Designing a minibinder against an ABM domain-containing protein

A tyrosine, followed along its helix by a leucine and a phenylalanine, marks this site on an ABM domain-containing protein from Alteromonadales. It offers a binder both a ring to rest against and a hydroxyl for hydrogen bonding.

Target sequence: MFIVMIEFVVKEGCEKQFIEKWTKVTQGIYLFKGALGSRLHRNENGELIAYAQWPNRETWEKSNEIVMSEHYEEERKLMFDALNVEETKIIYKMEIEKDYLQIRAF

Starting binder: SLLEKYRQIRQAYLQALKIAGKLESEPVSYDRILEVLPIPDEDIKEAIKQQKKRIKELIKKADPEAKKKIRELLQILVDEGYLDEDDGFFDDQ

In silico complex, binder last:
Amino acid sequence: MFIVMIEFVVKEGCEKQFIEKWTKVTQGIYLFKGALGSRLHRNENGELIAYAQWPNRETWEKSNEIVMSEHYEEERKLMFDALNVEETKIIYKMEIEKDYLQIRAF
Amino acid sequence: SLLEKYRQIRQAYLQALKIAGKLESEPVSYDRILEVLPIPDEDIKEAIKQQKKRIKELIKKADPEAKKKIRELLQILVDEGYLDEDDGFFDDQ
């Protein structure tokens, strides 16, 4: 399983817009691009960090070639409008080495 | 429902990835993201089409033993009404 962690640098006053649009875009990525889910975190400095999981690196690499439905692509543009795109970056690209996470507690 | 059809096809794709050696760990999340916001039926239909495309590409690249096991899995979905035999999963040698 392939893991991508993204640091988002959000424009001042735009955090509510970013999180709202990120949620819709995350739904589109899950539906269309073969992603396995994502979690949005706030670190100790208050910065927004996404954890995103993919089946493998190939699926993640090919995801750039997949166009989502128009309204998801429009939401993606609005999400980017809330970002300082030049400073927003992927901070980690990782393969799972060992996996002992509990998948279901129920 | 159309969303349940998507879920079943998605789950079959994940199992096919495991059979083909392309996924070795279980995902950490539920598919809650499908429920947090409304999804138009047209978007679900398009997502299903994309998922079928990924399954077909996986079958084409799979070795003969993996291909056979994946097709056995997909036949179960055909029998349950989630896939159609005409979807092109069974056509190549």

The starting binder met these three residues, target Y30, L31 and F32, with three helices, while its loops reached the surrounding surface. All structures and binding outcomes here were computed predictions, not laboratory measurements. Each step made two mutations in the parent, the best binder so far, and was compared with it. Residues belong to the binder unless marked as the target's.

Step 1. L37N, in the loop after helix 2, and A47F, in helix 3, were together predicted to be severely damaging. N37 kept the contacts with target K24 and Q27 but left target T23. F47 lay against target L31 and F32, as alanine had, yet Y6 lost its hydrogen bonds to the backbone of target Y30 and L31. The bulky ring may have wedged the surfaces apart.

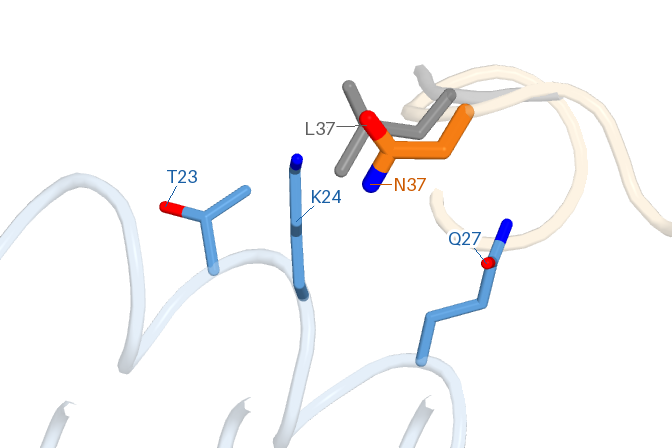
L37N is shown near target T23, K24 and Q27, with the old side chain gray, the new one orange and target residues blue. Dashes in these pictures mark polar contacts in a single prediction; a bond that most other predictions lack is treated as absent in the text.

Step 2. Two helix 3 mutations, D43L and K61E, were predicted to be tolerated, leaving the parent in place. Leucine gave up aspartate's hydrogen bonds to target S69 and H71 but rested on target H71 and Y72. E61 replaced a salt bridge to target E58 with a like-charge pairing, though it removed another such pairing with target K62. The gains and losses may have cancelled.

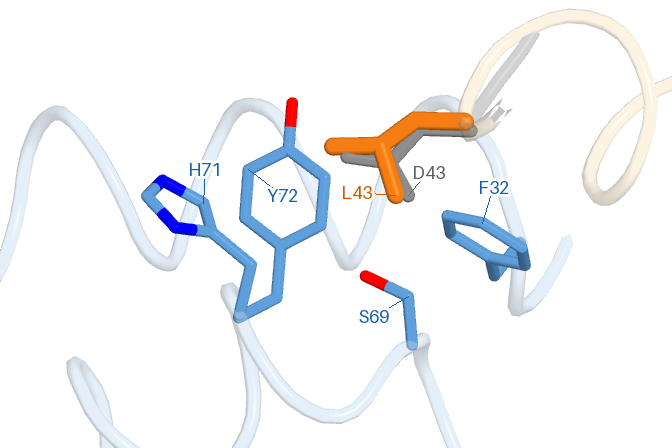
D43L is shown with target F32, S69, H71 and Y72.

Step 3. In the loop after helix 1, G21D and Y30F were predicted to be neutral and were not kept. Position 21 had no lasting contact with the target before or after. Binder residue 30 left target F106 and only grazed target Y30, and the V28 backbone lost its hydrogen bond to target Q53. A new contact between L14 and target L36 perhaps compensated.

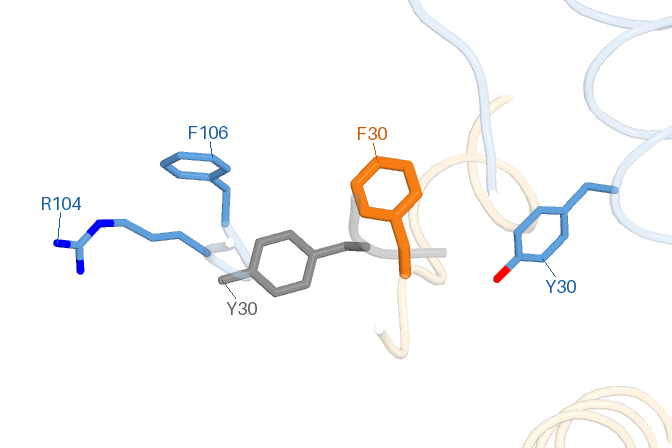
The binder's Y30F is shown with target Y30, R104 and F106.

Step 4. The loop mutation L37H, with E46L in helix 3, was predicted to be advantageous, and this design became the parent. H37 still met target K24 and Q27, while V36 took over the contact with target T23. L46 touched target F32 as glutamate had, and a nonpolar side chain plausibly suited that ring better. Binder Y30 also gained a hydrogen bond to target R39. Neither mutation could be credited alone.

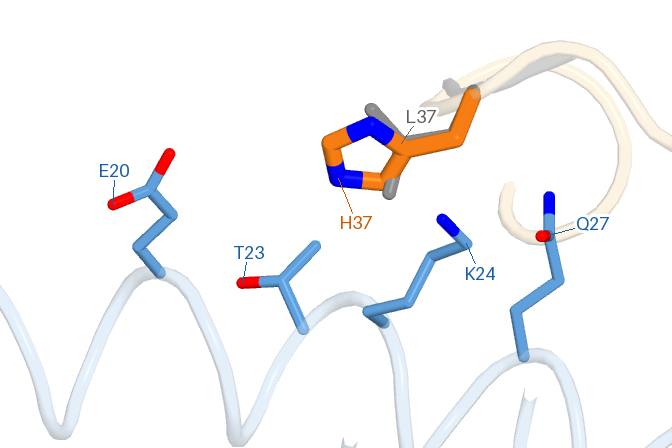
L37H is shown with target E20, T23, K24 and Q27.

Step 5. L34Y in helix 2 and R54E in helix 3 were predicted to be tolerated, without displacing the parent. Tyrosine covered target Y30 and L31 as leucine had. Position 54 exchanged a hydrogen bond to the backbone of target F32 for a salt bridge with target K62, so the reversed charge found a partner of its own.

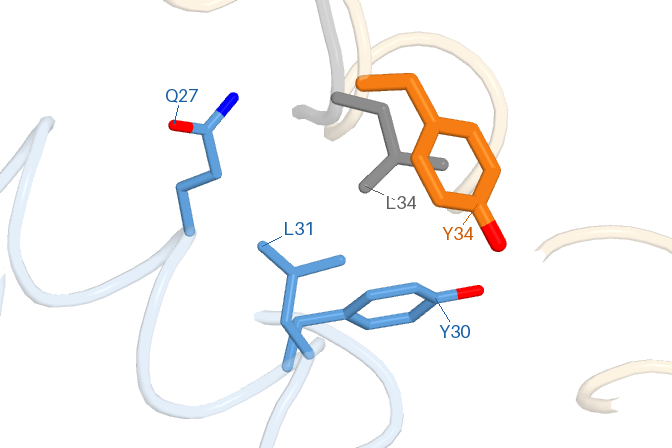
L34Y is shown with target Q27, Y30 and L31.

Step 6. The prediction for D43E and A47Q, both in helix 3, was a strongly damaging change. E43 kept the hydrogen bond to target S69 but moved from target Y72 to F32. Q47 touched target L31 and no longer target F32. Y6 lost its bonds to the target backbone just as in step 1, suggesting that position 47 had little room for more than alanine's methyl group.

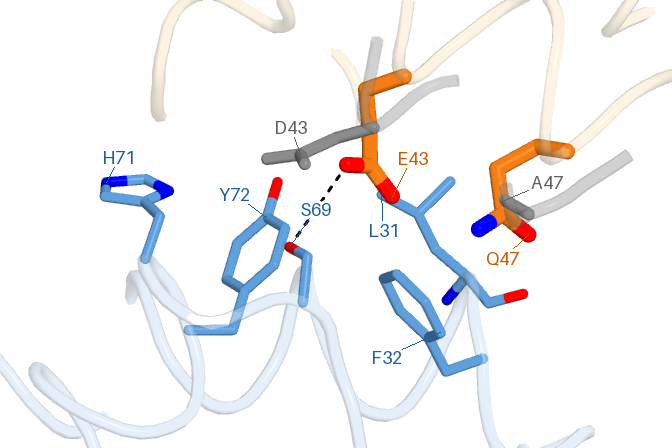
D43E and A47Q are shown with target L31, F32, S69, H71 and Y72.

Step 7. V28L, in the loop after helix 1, and K61E, in helix 3, were predicted to be neutral, so the parent stood. Position 28 kept its hydrogen bond to target Q53, made through a backbone that valine and leucine share. E61 again lost the salt bridge to target E58, which suggested that this pairing contributed little overall.

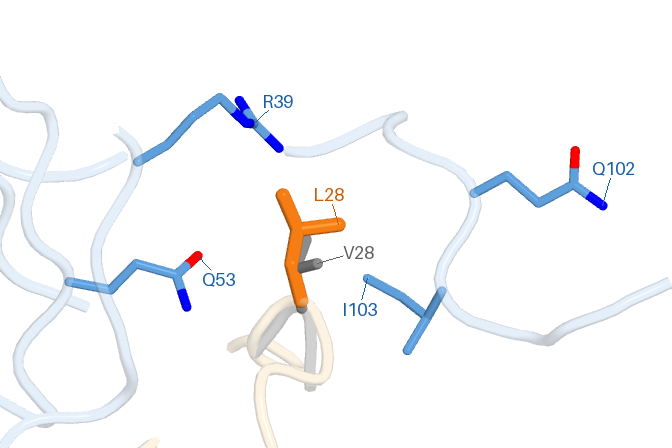
V28L is shown with target R39, Q53, Q102 and I103.

Step 8. Combining R10E in helix 1 with P27I in the following loop was predicted to be severely damaging. Arginine had hydrogen-bonded to the backbone of target Y30 and A35. Glutamate still touched and bonded to target Y30 but lost both backbone bonds, probably because it cannot donate hydrogens to carbonyl oxygens. I27 added target M1 to its contact with target L36, although removing proline may have loosened the loop.

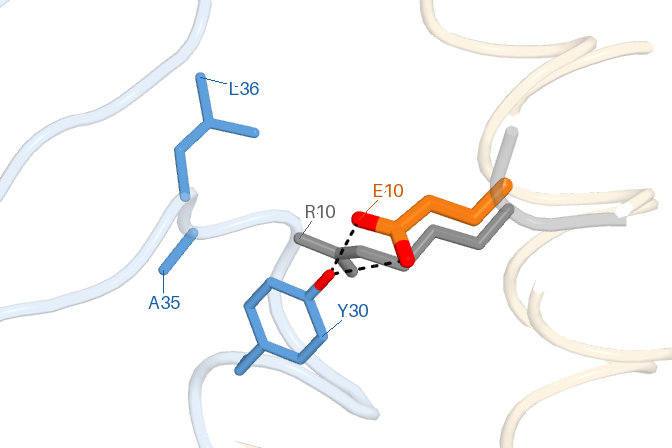
R10E is shown with target Y30, A35 and L36.

Step 9. L23Y, in the loop after helix 1, and D31F, in helix 2, came out as highly damaging in the prediction. Y23 stayed on target P55 and also reached target L36. F31 lost aspartate's hydrogen bond to target Y30 and found no stable replacement. V28 and binder Y30 shed contacts too, so either ring may have disturbed the loop between them.

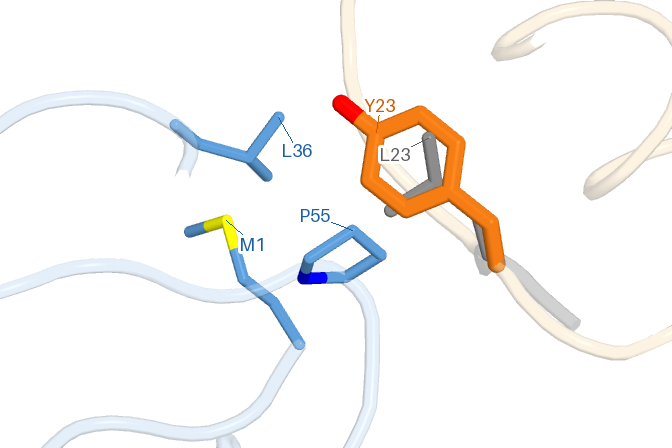
L23Y is shown with target M1, L36 and P55.

Step 10. Y13F in helix 1 and K22G in the next loop were predicted to be damaging. Tyrosine had only brushed target T59, and phenylalanine made no lasting contact. G22 preserved its backbone hydrogen bond to target N56 but lost lysine's salt bridge to target E58. The missing charge, or glycine's flexibility, could have contributed.

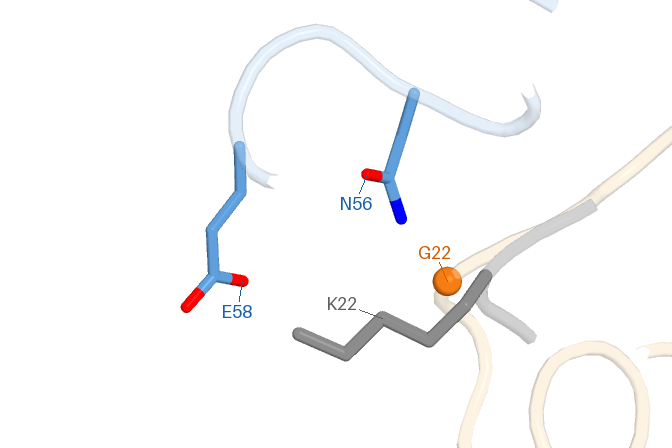
K22G is shown with target N56 and E58.

Step 11. The pairing of Y6F in helix 1 with the loop mutation H37E was predicted to be tolerated, but was not carried forward. Lacking a hydroxyl, F6 lost the bonds to the backbone of target Y30 and L31, while its ring stayed on that leucine. E37 added a salt bridge to target K24. Either the hydroxyl mattered little or the new charge pair offset its loss.

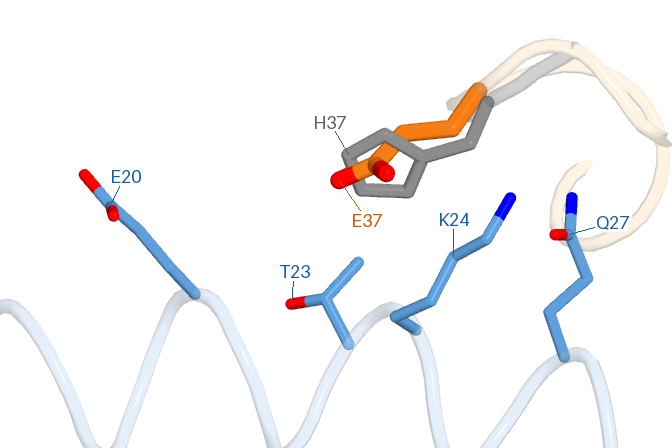
H37E is shown with target E20, T23, K24 and Q27.

Step 12. L34F in helix 2 and A47K in helix 3 were predicted to be severely damaging. In the parent, L34 had covered target Y30 and L31, and A47 target L31 and F32. The variant could not be placed reliably on the target, so no new contacts could explain the result. A long, charged side chain at position 47 would fit the crowding suspected earlier.

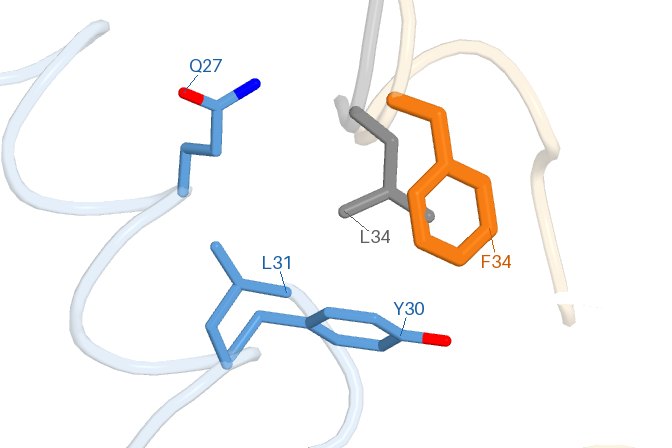
L34F is shown with target Q27, Y30 and L31.

Step 13. For L17Q in helix 1 and V28P in the following loop, the predicted effect was damaging. Q17 remained against target P55 and added a hydrogen bond to target N56. P28 lost the backbone bond to target Q53, and nearby binder Y30 lost target G37, S38 and R39. Proline, with its rigid ring and no amide hydrogen, may have reshaped the loop in a way leucine had not.

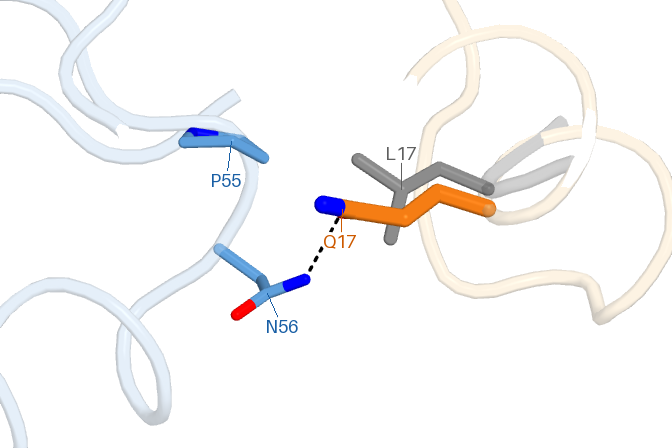
L17Q is shown with target P55 and N56.

Step 14. D31F in helix 2, now with D43Y in helix 3, was predicted to be damaging. F31 again forfeited the hydrogen bond to target Y30. Y43 lay across target S69, H71 and Y72, bonding to the histidine's backbone instead of the serine. The repeated loss at position 31 was a plausible cause, though it was never tested alone.

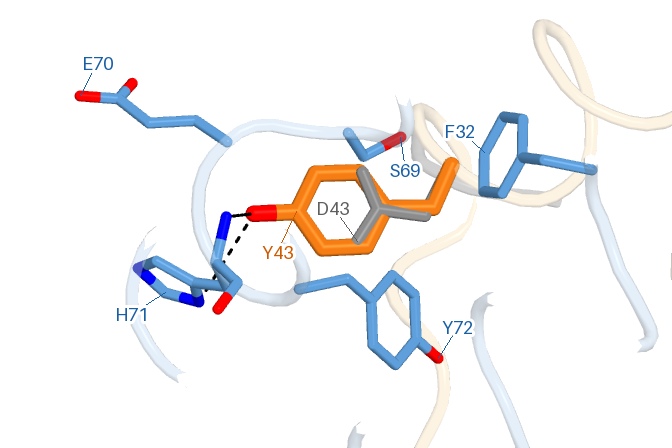
D43Y is shown with target F32, S69, E70, H71 and Y72.

Step 15. Q50Y and R54M, a turn apart on helix 3, were predicted to be advantageous and entered the parent. Where glutamine had only skimmed target F32 and I66, tyrosine settled against both and hydrogen-bonded to the backbone of target V67. M54 traded arginine's bond to the backbone of target F32 for contact with target K33 and G34. Fuller coverage around that phenylalanine probably outweighed the polar contacts lost by Y6, R10 and K22.

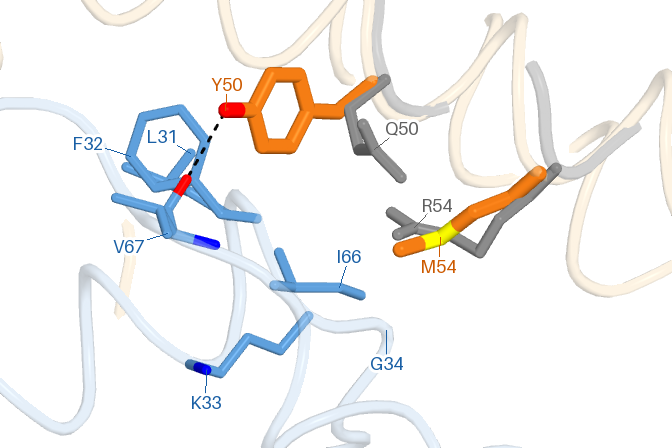
Q50Y and R54M are shown with target L31, F32, K33, G34, I66 and V67.

Step 16. On helix 1, Y6F and Y13W were predicted to be advantageous, giving a new parent. F6 lost the bond to the backbone of target L31 but lay against both target Y30 and L31. Whereas Y13 had scarcely reached target T59, W13 spread over target G34, P55 and T59. The larger ring may have filled unused space, although the mutations were not separated and K22 also regained its salt bridge to target E58.

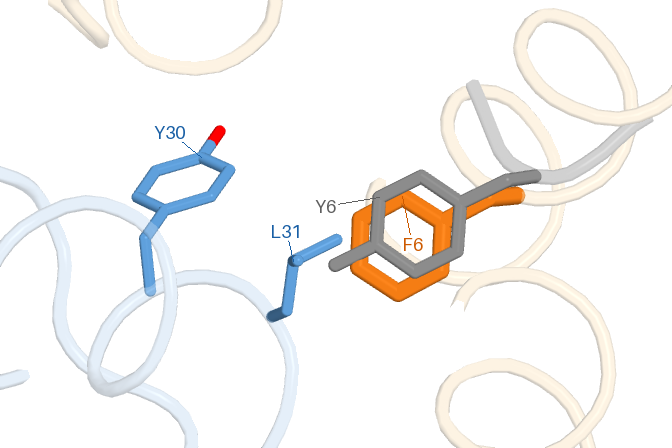
Y6F is shown with target Y30 and L31.

Step 17. R10E in helix 1 and L34F in helix 2 were predicted to be strongly damaging. E10 touched and bonded to target Y30 but, as in step 8, lost the backbone of target Y30 and A35. F34 kept target Y30 while losing target L31 and a backbone bond to target Q27. Since tyrosine had been tolerated at position 34, ring size alone seemed a less likely explanation than the missing arginine.

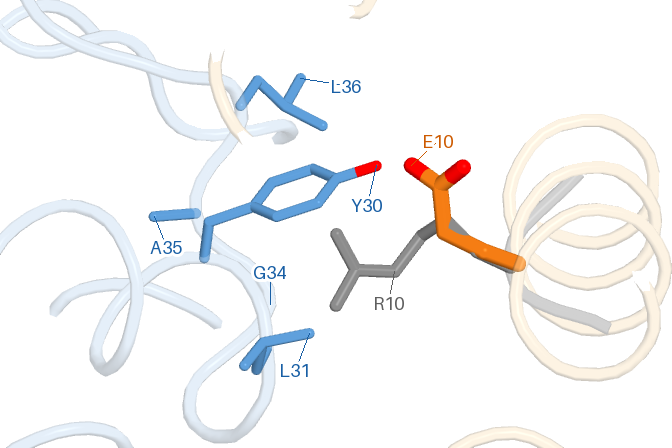
R10E is shown with target Y30, L31, G34, A35 and L36.

Step 18. The loop mutation K22Y, with L46V in helix 3, had a damaging predicted effect. Y22 held its backbone bond to target N56 but could not form the salt bridge to target E58. The shorter V46 touched target F32 without reaching target S69. Both losses may have counted, as may valine's weaker preference for helices.

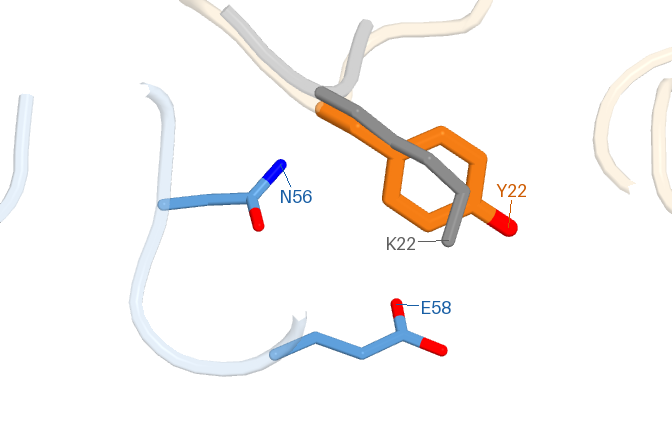
K22Y is shown with target N56 and E58.

Step 19. At the same positions, K22E and L46A were predicted to be damaging. E22 lost the backbone bond to target N56 and set a negative charge beside target E58, formerly lysine's partner. A46 kept target F32 but lost target S69. Charge repulsion and thinner nonpolar coverage were both plausible reasons.

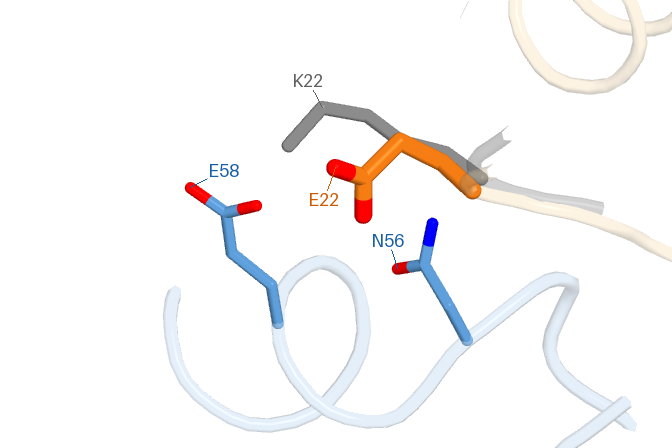
K22E is shown with target N56 and E58.

The best design was the parent made in step 16, carrying Y6F, Y13W, L37H, E46L, Q50Y and R54M. It was predicted to bind far better than the starting design, with a confidently modelled interface.

Final binder: SLLEKFRQIRQAWLQALKIAGKLESEPVSYDRILEVHPIPDEDIKLAIKYQKKMIKELIKKADPEAKKKIRELLQILVDEGYLDEDDGFFDDQ

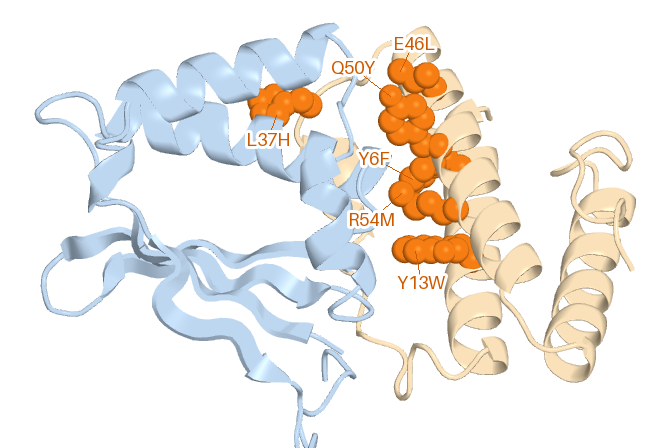
The final complex is shown with the target pale blue, the binder pale orange and the side chains that differ from the start as orange spheres.

The predictions favored a close nonpolar cover over target Y30, L31 and F32, supplied by F6, I33, L34, I39, L46 and A47. They also favored large aromatics at its edges: Y50 reaching target F32, I66 and V67, with M54 alongside, and W13 lying on target G34, P55 and T59. The preferred polar residues were arginine at 10, bonding to the backbone of target Y30 and A35, and lysine at 22, facing target E58. Position 37 accepted histidine or glutamate beside target K24, and position 61 accepted either charge.

Because mutations came in pairs, lessons about single positions remained inferences, firmest where a pattern recurred. The predictions most strongly disfavored designs that enlarged A47 or put glutamate at 10. They also went against replacing K22, shortening L46, placing phenylalanine at 31 and, on thinner evidence, putting proline at 28. Overall, they favored a binder that stayed small at 47, kept its positive charges at 10 and 22, and added bulk where a side chain had only just reached the target.